Researcher: The target is large ribosomal subunit protein uL23 from Candidatus Paceibacterota.

Target sequence: MNHKIIRKPVVTEKTIARANSDNVYTFEVSRTADKNAIKAAIEETYGVTVLAVNNVMRPKTLKRTGQKRLTSLTPKTKKALIKLKNGETIALFDVGGSK

Starting binder: SEEEEREFREKREIFLTVERLLLRSLRRAMRRLRREGARRPVREALGRIRRFLAQMARLHPRVYEELAPEMRRRVERVMREN

All structures and outcomes here come from computational prediction, not from measurement.

The first round is I14W/L22I/F52I. Binder I14, L22 and F52 rest against target P9, V95 and L92, respectively. What happens?

Modeller: The design ranks far worse than the start, and no reliable binding arrangement is predicted. Reshaping these hydrophobic contacts together may spoil their fit, but no single swap can be blamed.

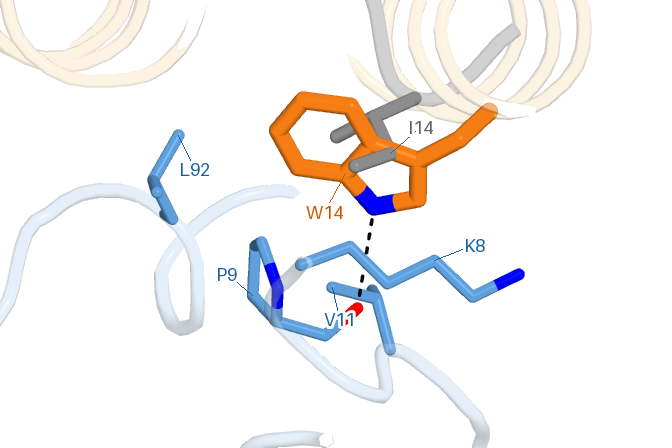
I14W beside target K8, P9, V11 and L92, with the old side chain gray, the new one orange and target residues blue. Each close-up shows one of several predicted models, with close polar atoms joined by dashes; some don't hold up in repeat predictions, and the text doesn't count them.

Researcher: What about M71F, in binder helix 3, where the methionine has no lasting contact with the target?

Modeller: The ranking is about the same. Phenylalanine doesn't engage the target either, so the starting design stays.

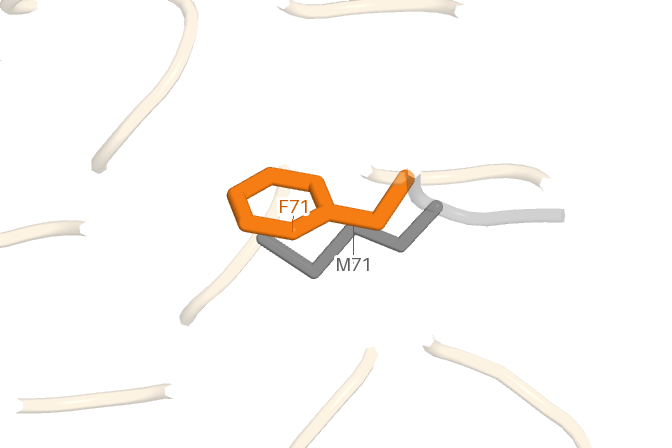
M71F, with no target residue near enough to draw.

Researcher: Next is V18T/Q55E/P69G. Binder V18 grazes target V11, L92 and V95. Binder Q55 lies against target Y46 and A91 and hydrogen-bonds to the L92 backbone, while binder P69 makes no steady contact.

Modeller: This ranks better and becomes the best design so far. T18 sits against target L92 and hydrogen-bonds to its backbone, and E55 keeps glutamine's contacts while adding a bond to the A91 backbone. Binder E10 also gains a salt bridge to target K8, and binder I14 reaches L92. The new backbone bonds plausibly help, though the swaps' contributions can't be separated.

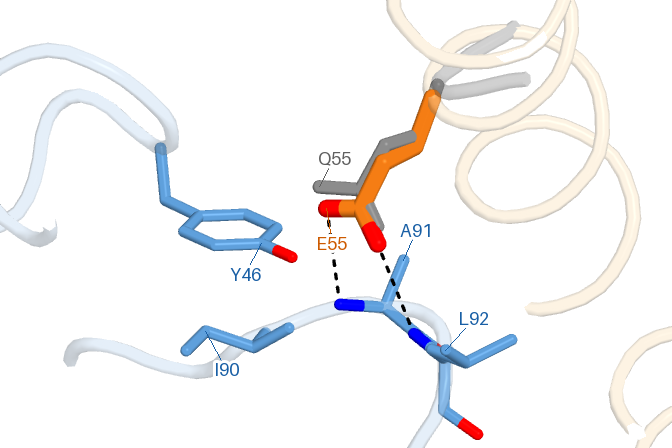
Q55E with target Y46, I90, A91 and L92.

Researcher: On that design, how does R51H fare? The arginine hydrogen-bonds to target T89, leans on A91 and forms a salt bridge with D94.

Modeller: It ranks far worse, with no dependable placement of the binder. Histidine is shorter and mostly neutral, so it probably can't span those partners or complement the aspartate's charge.

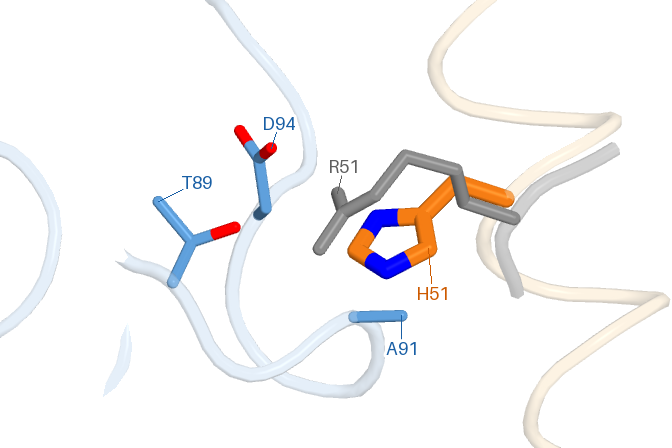
R51H near target T89, A91 and D94.

Researcher: And E55I? The glutamate touches target Y46 and A91 and bonds to the backbone of A91 and L92.

Modeller: Much worse, and the prediction no longer settles on a complex. Glutamine and glutamate can both accept hydrogen bonds from backbone amides. Isoleucine's branched hydrocarbon can't, which likely matters here.

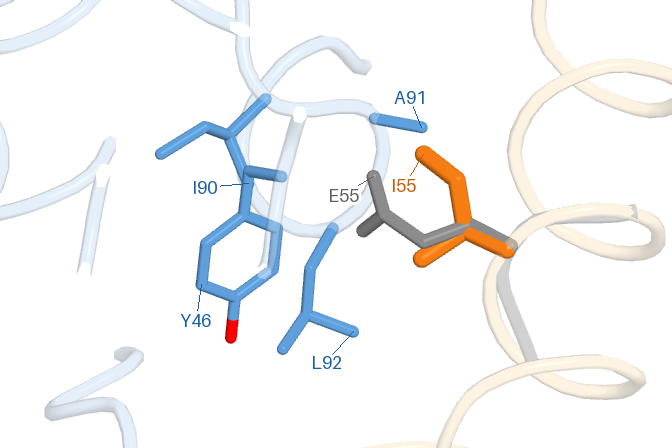
E55I overlaid on the earlier pose, with target Y46, I90, A91 and L92.

Researcher: Take E7Y/I14M/L59M. Binder E7 forms a salt bridge with target K4, I14 contacts target P9, V11 and L92, and L59 meets target T45 and Y46.

Modeller: That combination ranks far worse. There is no trustworthy structure to inspect, but losing a charge pair while trading two branched side chains for flexible methionines could loosen the interface.

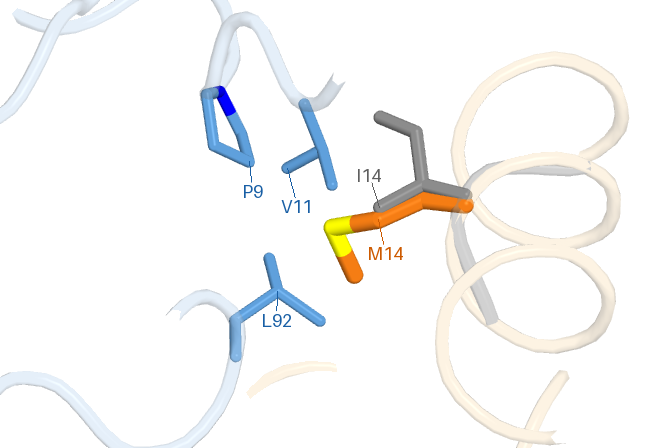
I14M overlaid on the earlier pose, with target P9, V11 and L92.

Researcher: What of L22Y/R48H/E55I? Binder L22 touches target V95, R48 lies along target D94, V95 and G96, and E55 holds the target backbone at A91 and L92.

Modeller: The result is far worse, with the binder's position uncertain. E55I does comparable harm alone, so this says little about the other two swaps.

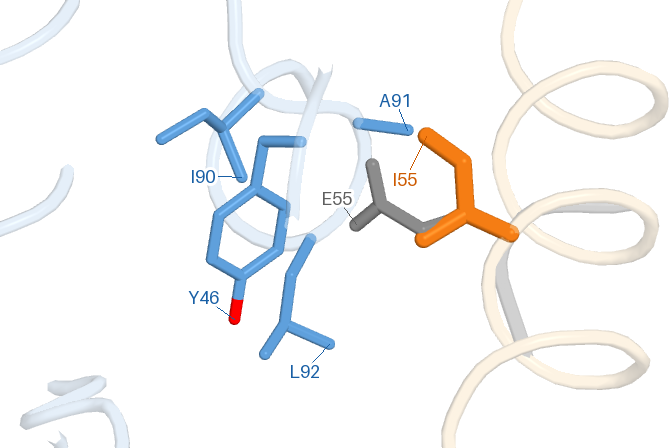
E55I superimposed on the earlier pose, beside target Y46, I90, A91 and L92.

Researcher: Then R6E/T18I/L21R. Binder R6 has no steady partner, T18 touches and hydrogen-bonds to target L92, and L21 rests on target V95.

Modeller: It ranks much worse and yields no convincing complex. Isoleucine lacks threonine's hydroxyl, and arginine brings charge to a hydrophobic contact. Either might contribute, but neither is isolated.

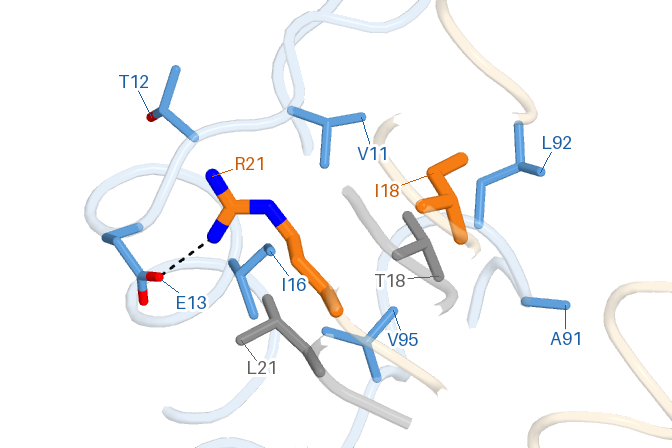
L21R and T18I among target V11, T12, E13, I16, A91, L92 and V95.

Researcher: How about L21W/R28H/R51L? Binder L21 contacts target V95, R28 just brushes target G97, and R51 engages target T89, A91 and D94.

Modeller: Far worse, and the binder sits differently. W21 now meets target V11, H28 has no stable contact, and L51 touches target D94 without a charge to pair with it. Losing the arginine is a reasonable suspect given R51H, though tryptophan's bulk may also matter.

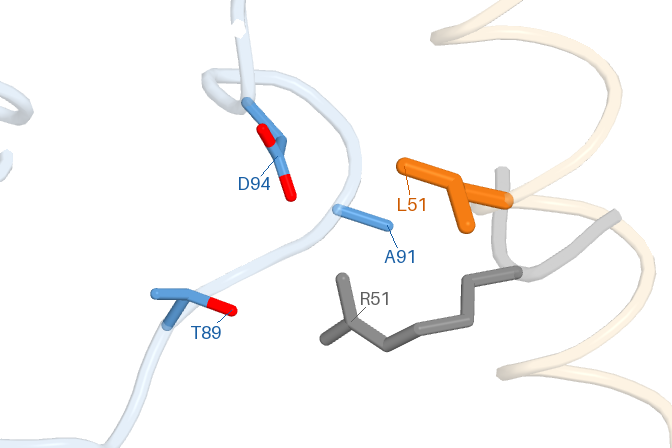
R51L with target T89, A91 and D94.

Researcher: The next round is K11W, in binder helix 1. The lysine sits near target K4, another positive charge.

Modeller: This ranks far better and is carried forward as the best design so far. W11 nestles against target P9 and L92, probably replacing repulsion with a broad hydrophobic contact. Binder E10 gains a salt bridge to target R7 and packing against K8, and binder T17 reaches target V11. The improvement comes even though binder E55 loses its contact with target Y46 and its bond to the A91 backbone.

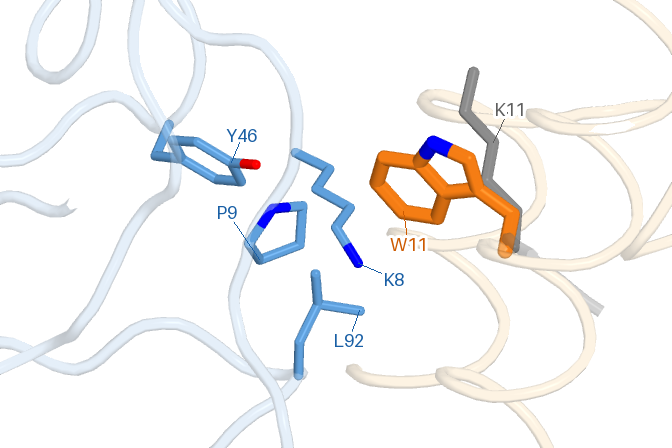
K11W beside target K8, P9, Y46 and L92.

Researcher: From there, what does E10Y do? That glutamate pairs with target R7 and lies against K8.

Modeller: It makes the ranking far worse. Tyrosine keeps the K8 contact and hydrogen-bonds to the target's P9 backbone, but the salt bridge goes. Binder T17 also leaves target V11 and T12, and T18 loses its backbone bond. The charge pair may help keep helix 1 aligned.

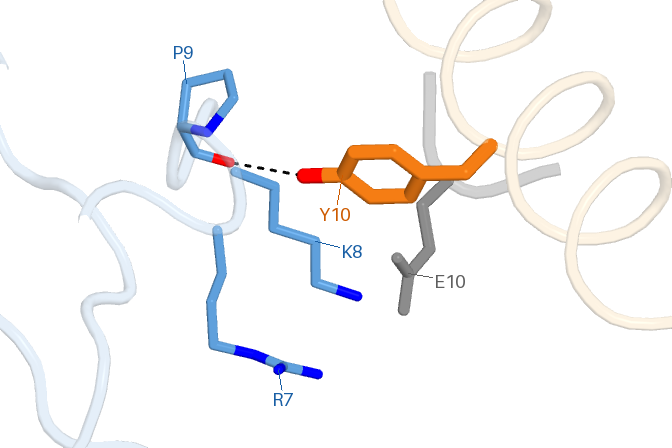
E10Y with target R7, K8 and P9.

Researcher: And R39L, in binder helix 2? The arginine has no consistent target contact.

Modeller: The ranking is essentially unchanged. Leucine also stays out of the interface, and the swap isn't kept.

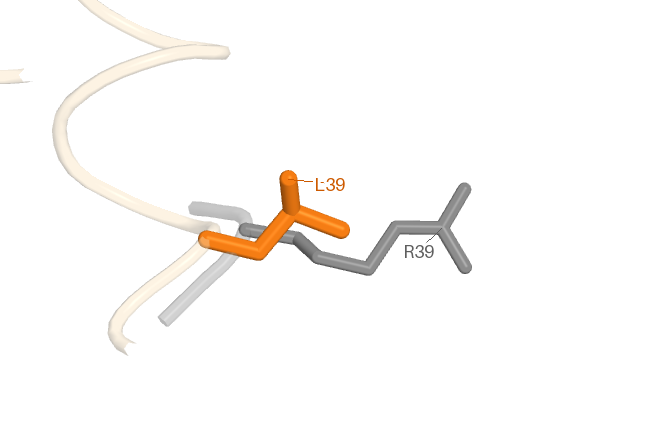
R39L, with no target residue within drawing distance.

Researcher: Consider W11V/L22I/R48M. Binder W11 covers target P9 and L92, L22 touches target V95, and R48 runs along target D94 to G96.

Modeller: It ranks far worse, without a credible docked arrangement. Packing could suffer on both helices, but this round can't apportion the damage.

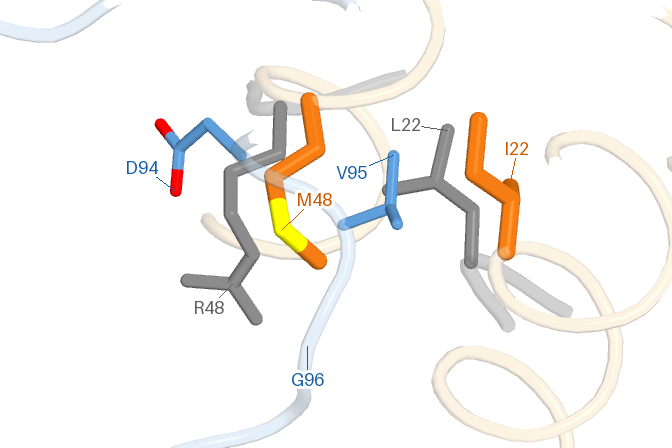
R48M and L22I near target D94, V95 and G96.

Researcher: What about W11V alone, replacing the ring that lies on target P9 and L92?

Modeller: That is enough to rank far worse. Valine makes no steady target contact, apparently being too short to reach. Binder T17 loses target V11 and T12, and binder L21 loses target E13. Binder E55 regains bonds to the target backbone, but they don't compensate.

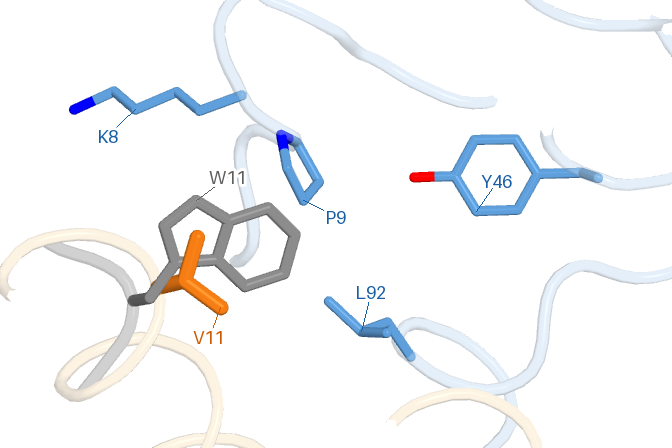
W11V beside target K8, P9, Y46 and L92.

Researcher: And I14M by itself? The isoleucine now sits against target P9 and V11.

Modeller: The design ranks much worse, although methionine touches the same residues. The losses are nearby: binder E10, W11 and T17 give up target R7, L92 and V11, respectively. Isoleucine's compact shape may seat the helix so that its neighbours reach their partners.

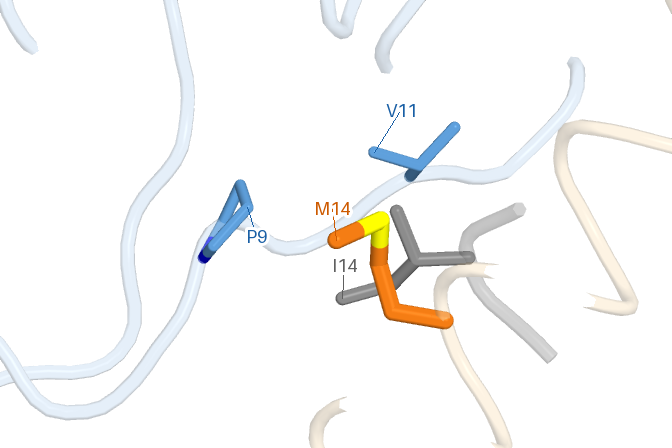
I14M with target P9 and V11.

Researcher: Next comes L21F/S25R/L53E. Binder L21 contacts target E13, I16 and V95, S25 hydrogen-bonds to the target's V95 backbone, and L53 has no regular partner.

Modeller: It ranks about level, so the best design so far stands. F21 keeps leucine's contacts, R25 rests on target V95 and bonds to the G96 backbone, and E53 remains uninvolved. Binder R48 gains a salt bridge to target D94, while binder R24 loses one to target E13. Gains and losses may cancel.

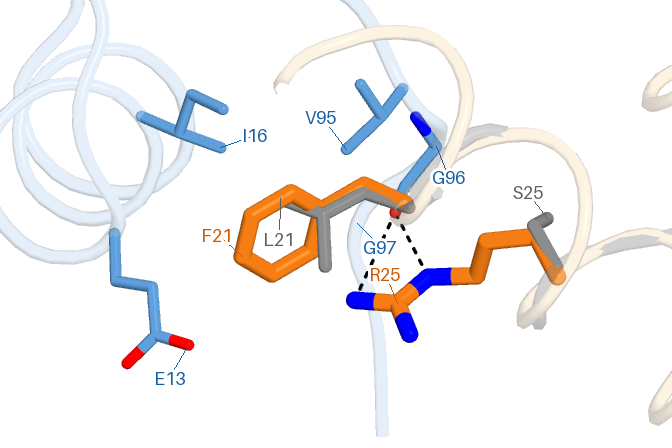
L21F and S25R among target E13, I16, V95, G96 and G97.

Researcher: What happens with I14L/R20K/F52R? Binder I14 touches target P9 and V11, R20 forms a salt bridge with target E13, and F52 lies against target L92.

Modeller: The ranking is far worse. L14 keeps its partners and adds L92, but K20 loses steady contact and R52 only skims target A91, L92 and V95. Binder T17 also comes away from target V11 and T12. The lost salt bridge and a charge beside a hydrophobic patch are plausible causes, though the shape change at position 14 may contribute.

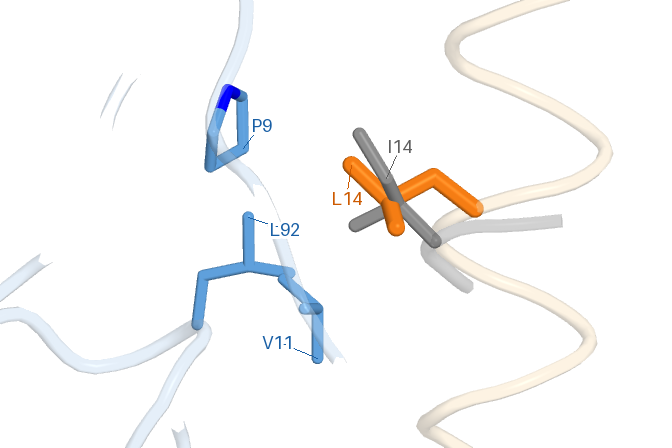
I14L with target P9, V11 and L92.

Researcher: And R24E/R48Y/L59Y? Binder R24 pairs with target E13, R48 lines target D94, V95 and G96, and L59 contacts target Y46 and L92.

Modeller: This ranks far worse, leaving the binding geometry unresolved. Glutamate would be expected to repel target E13, and the tyrosines may fit poorly, but there are no reliable contacts to confirm either idea.

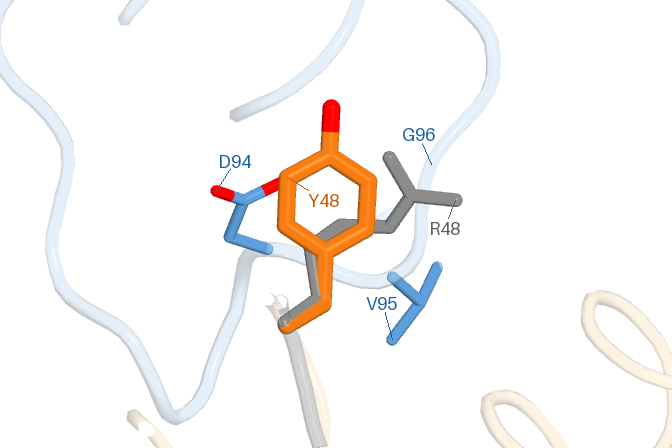
R48Y overlaid on the earlier pose, with target D94, V95 and G96.

Researcher: Which design is best overall?

Modeller: The one carrying K11W/V18T/Q55E/P69G, which ranks far better than the start and has a confidently predicted interface.

Its sequence is: SEEEEREFREWREIFLTTERLLLRSLRRAMRRLRREGARRPVREALGRIRRFLAEMARLHPRVYEELAGEMRRRVERVMREN

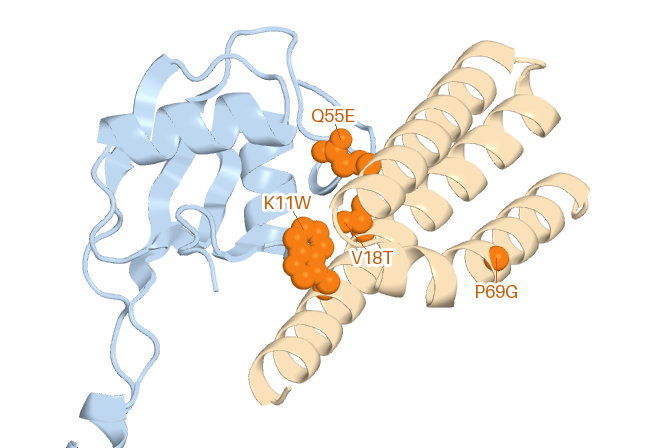
The final complex, with the target pale blue, the binder pale orange and side chains that differ from the start as orange spheres.

Researcher: So what does this target want from a binder?

Modeller: The predictions favor closely fitted hydrophobic cover over target P9, V11, L92 and V95. The clearest preferences on the binder are a large aromatic at position 11, where tryptophan beats lysine and valine, and isoleucine over methionine at 14. Binder L21, L22, F52 and L59 extend that surface, with R48 along the target loop, although these change only in combinations.

Around that patch, the predictions favor glutamate at binder position 10 for target R7, arginine at 51 for target T89 and D94, and a polar side chain such as glutamate at 55 beside target A91. Threonine at 18 for the target's L92 backbone and arginines at 20 and 24 for target E13 also look suitable, on less direct evidence.

They argue against shrinking binder W11, removing the charges at 10 or 51, putting isoleucine at 55, or assuming that hydrophobic side chains of similar size are interchangeable. Swaps outside the interface, at 39 and 71, make little difference to predicted binding.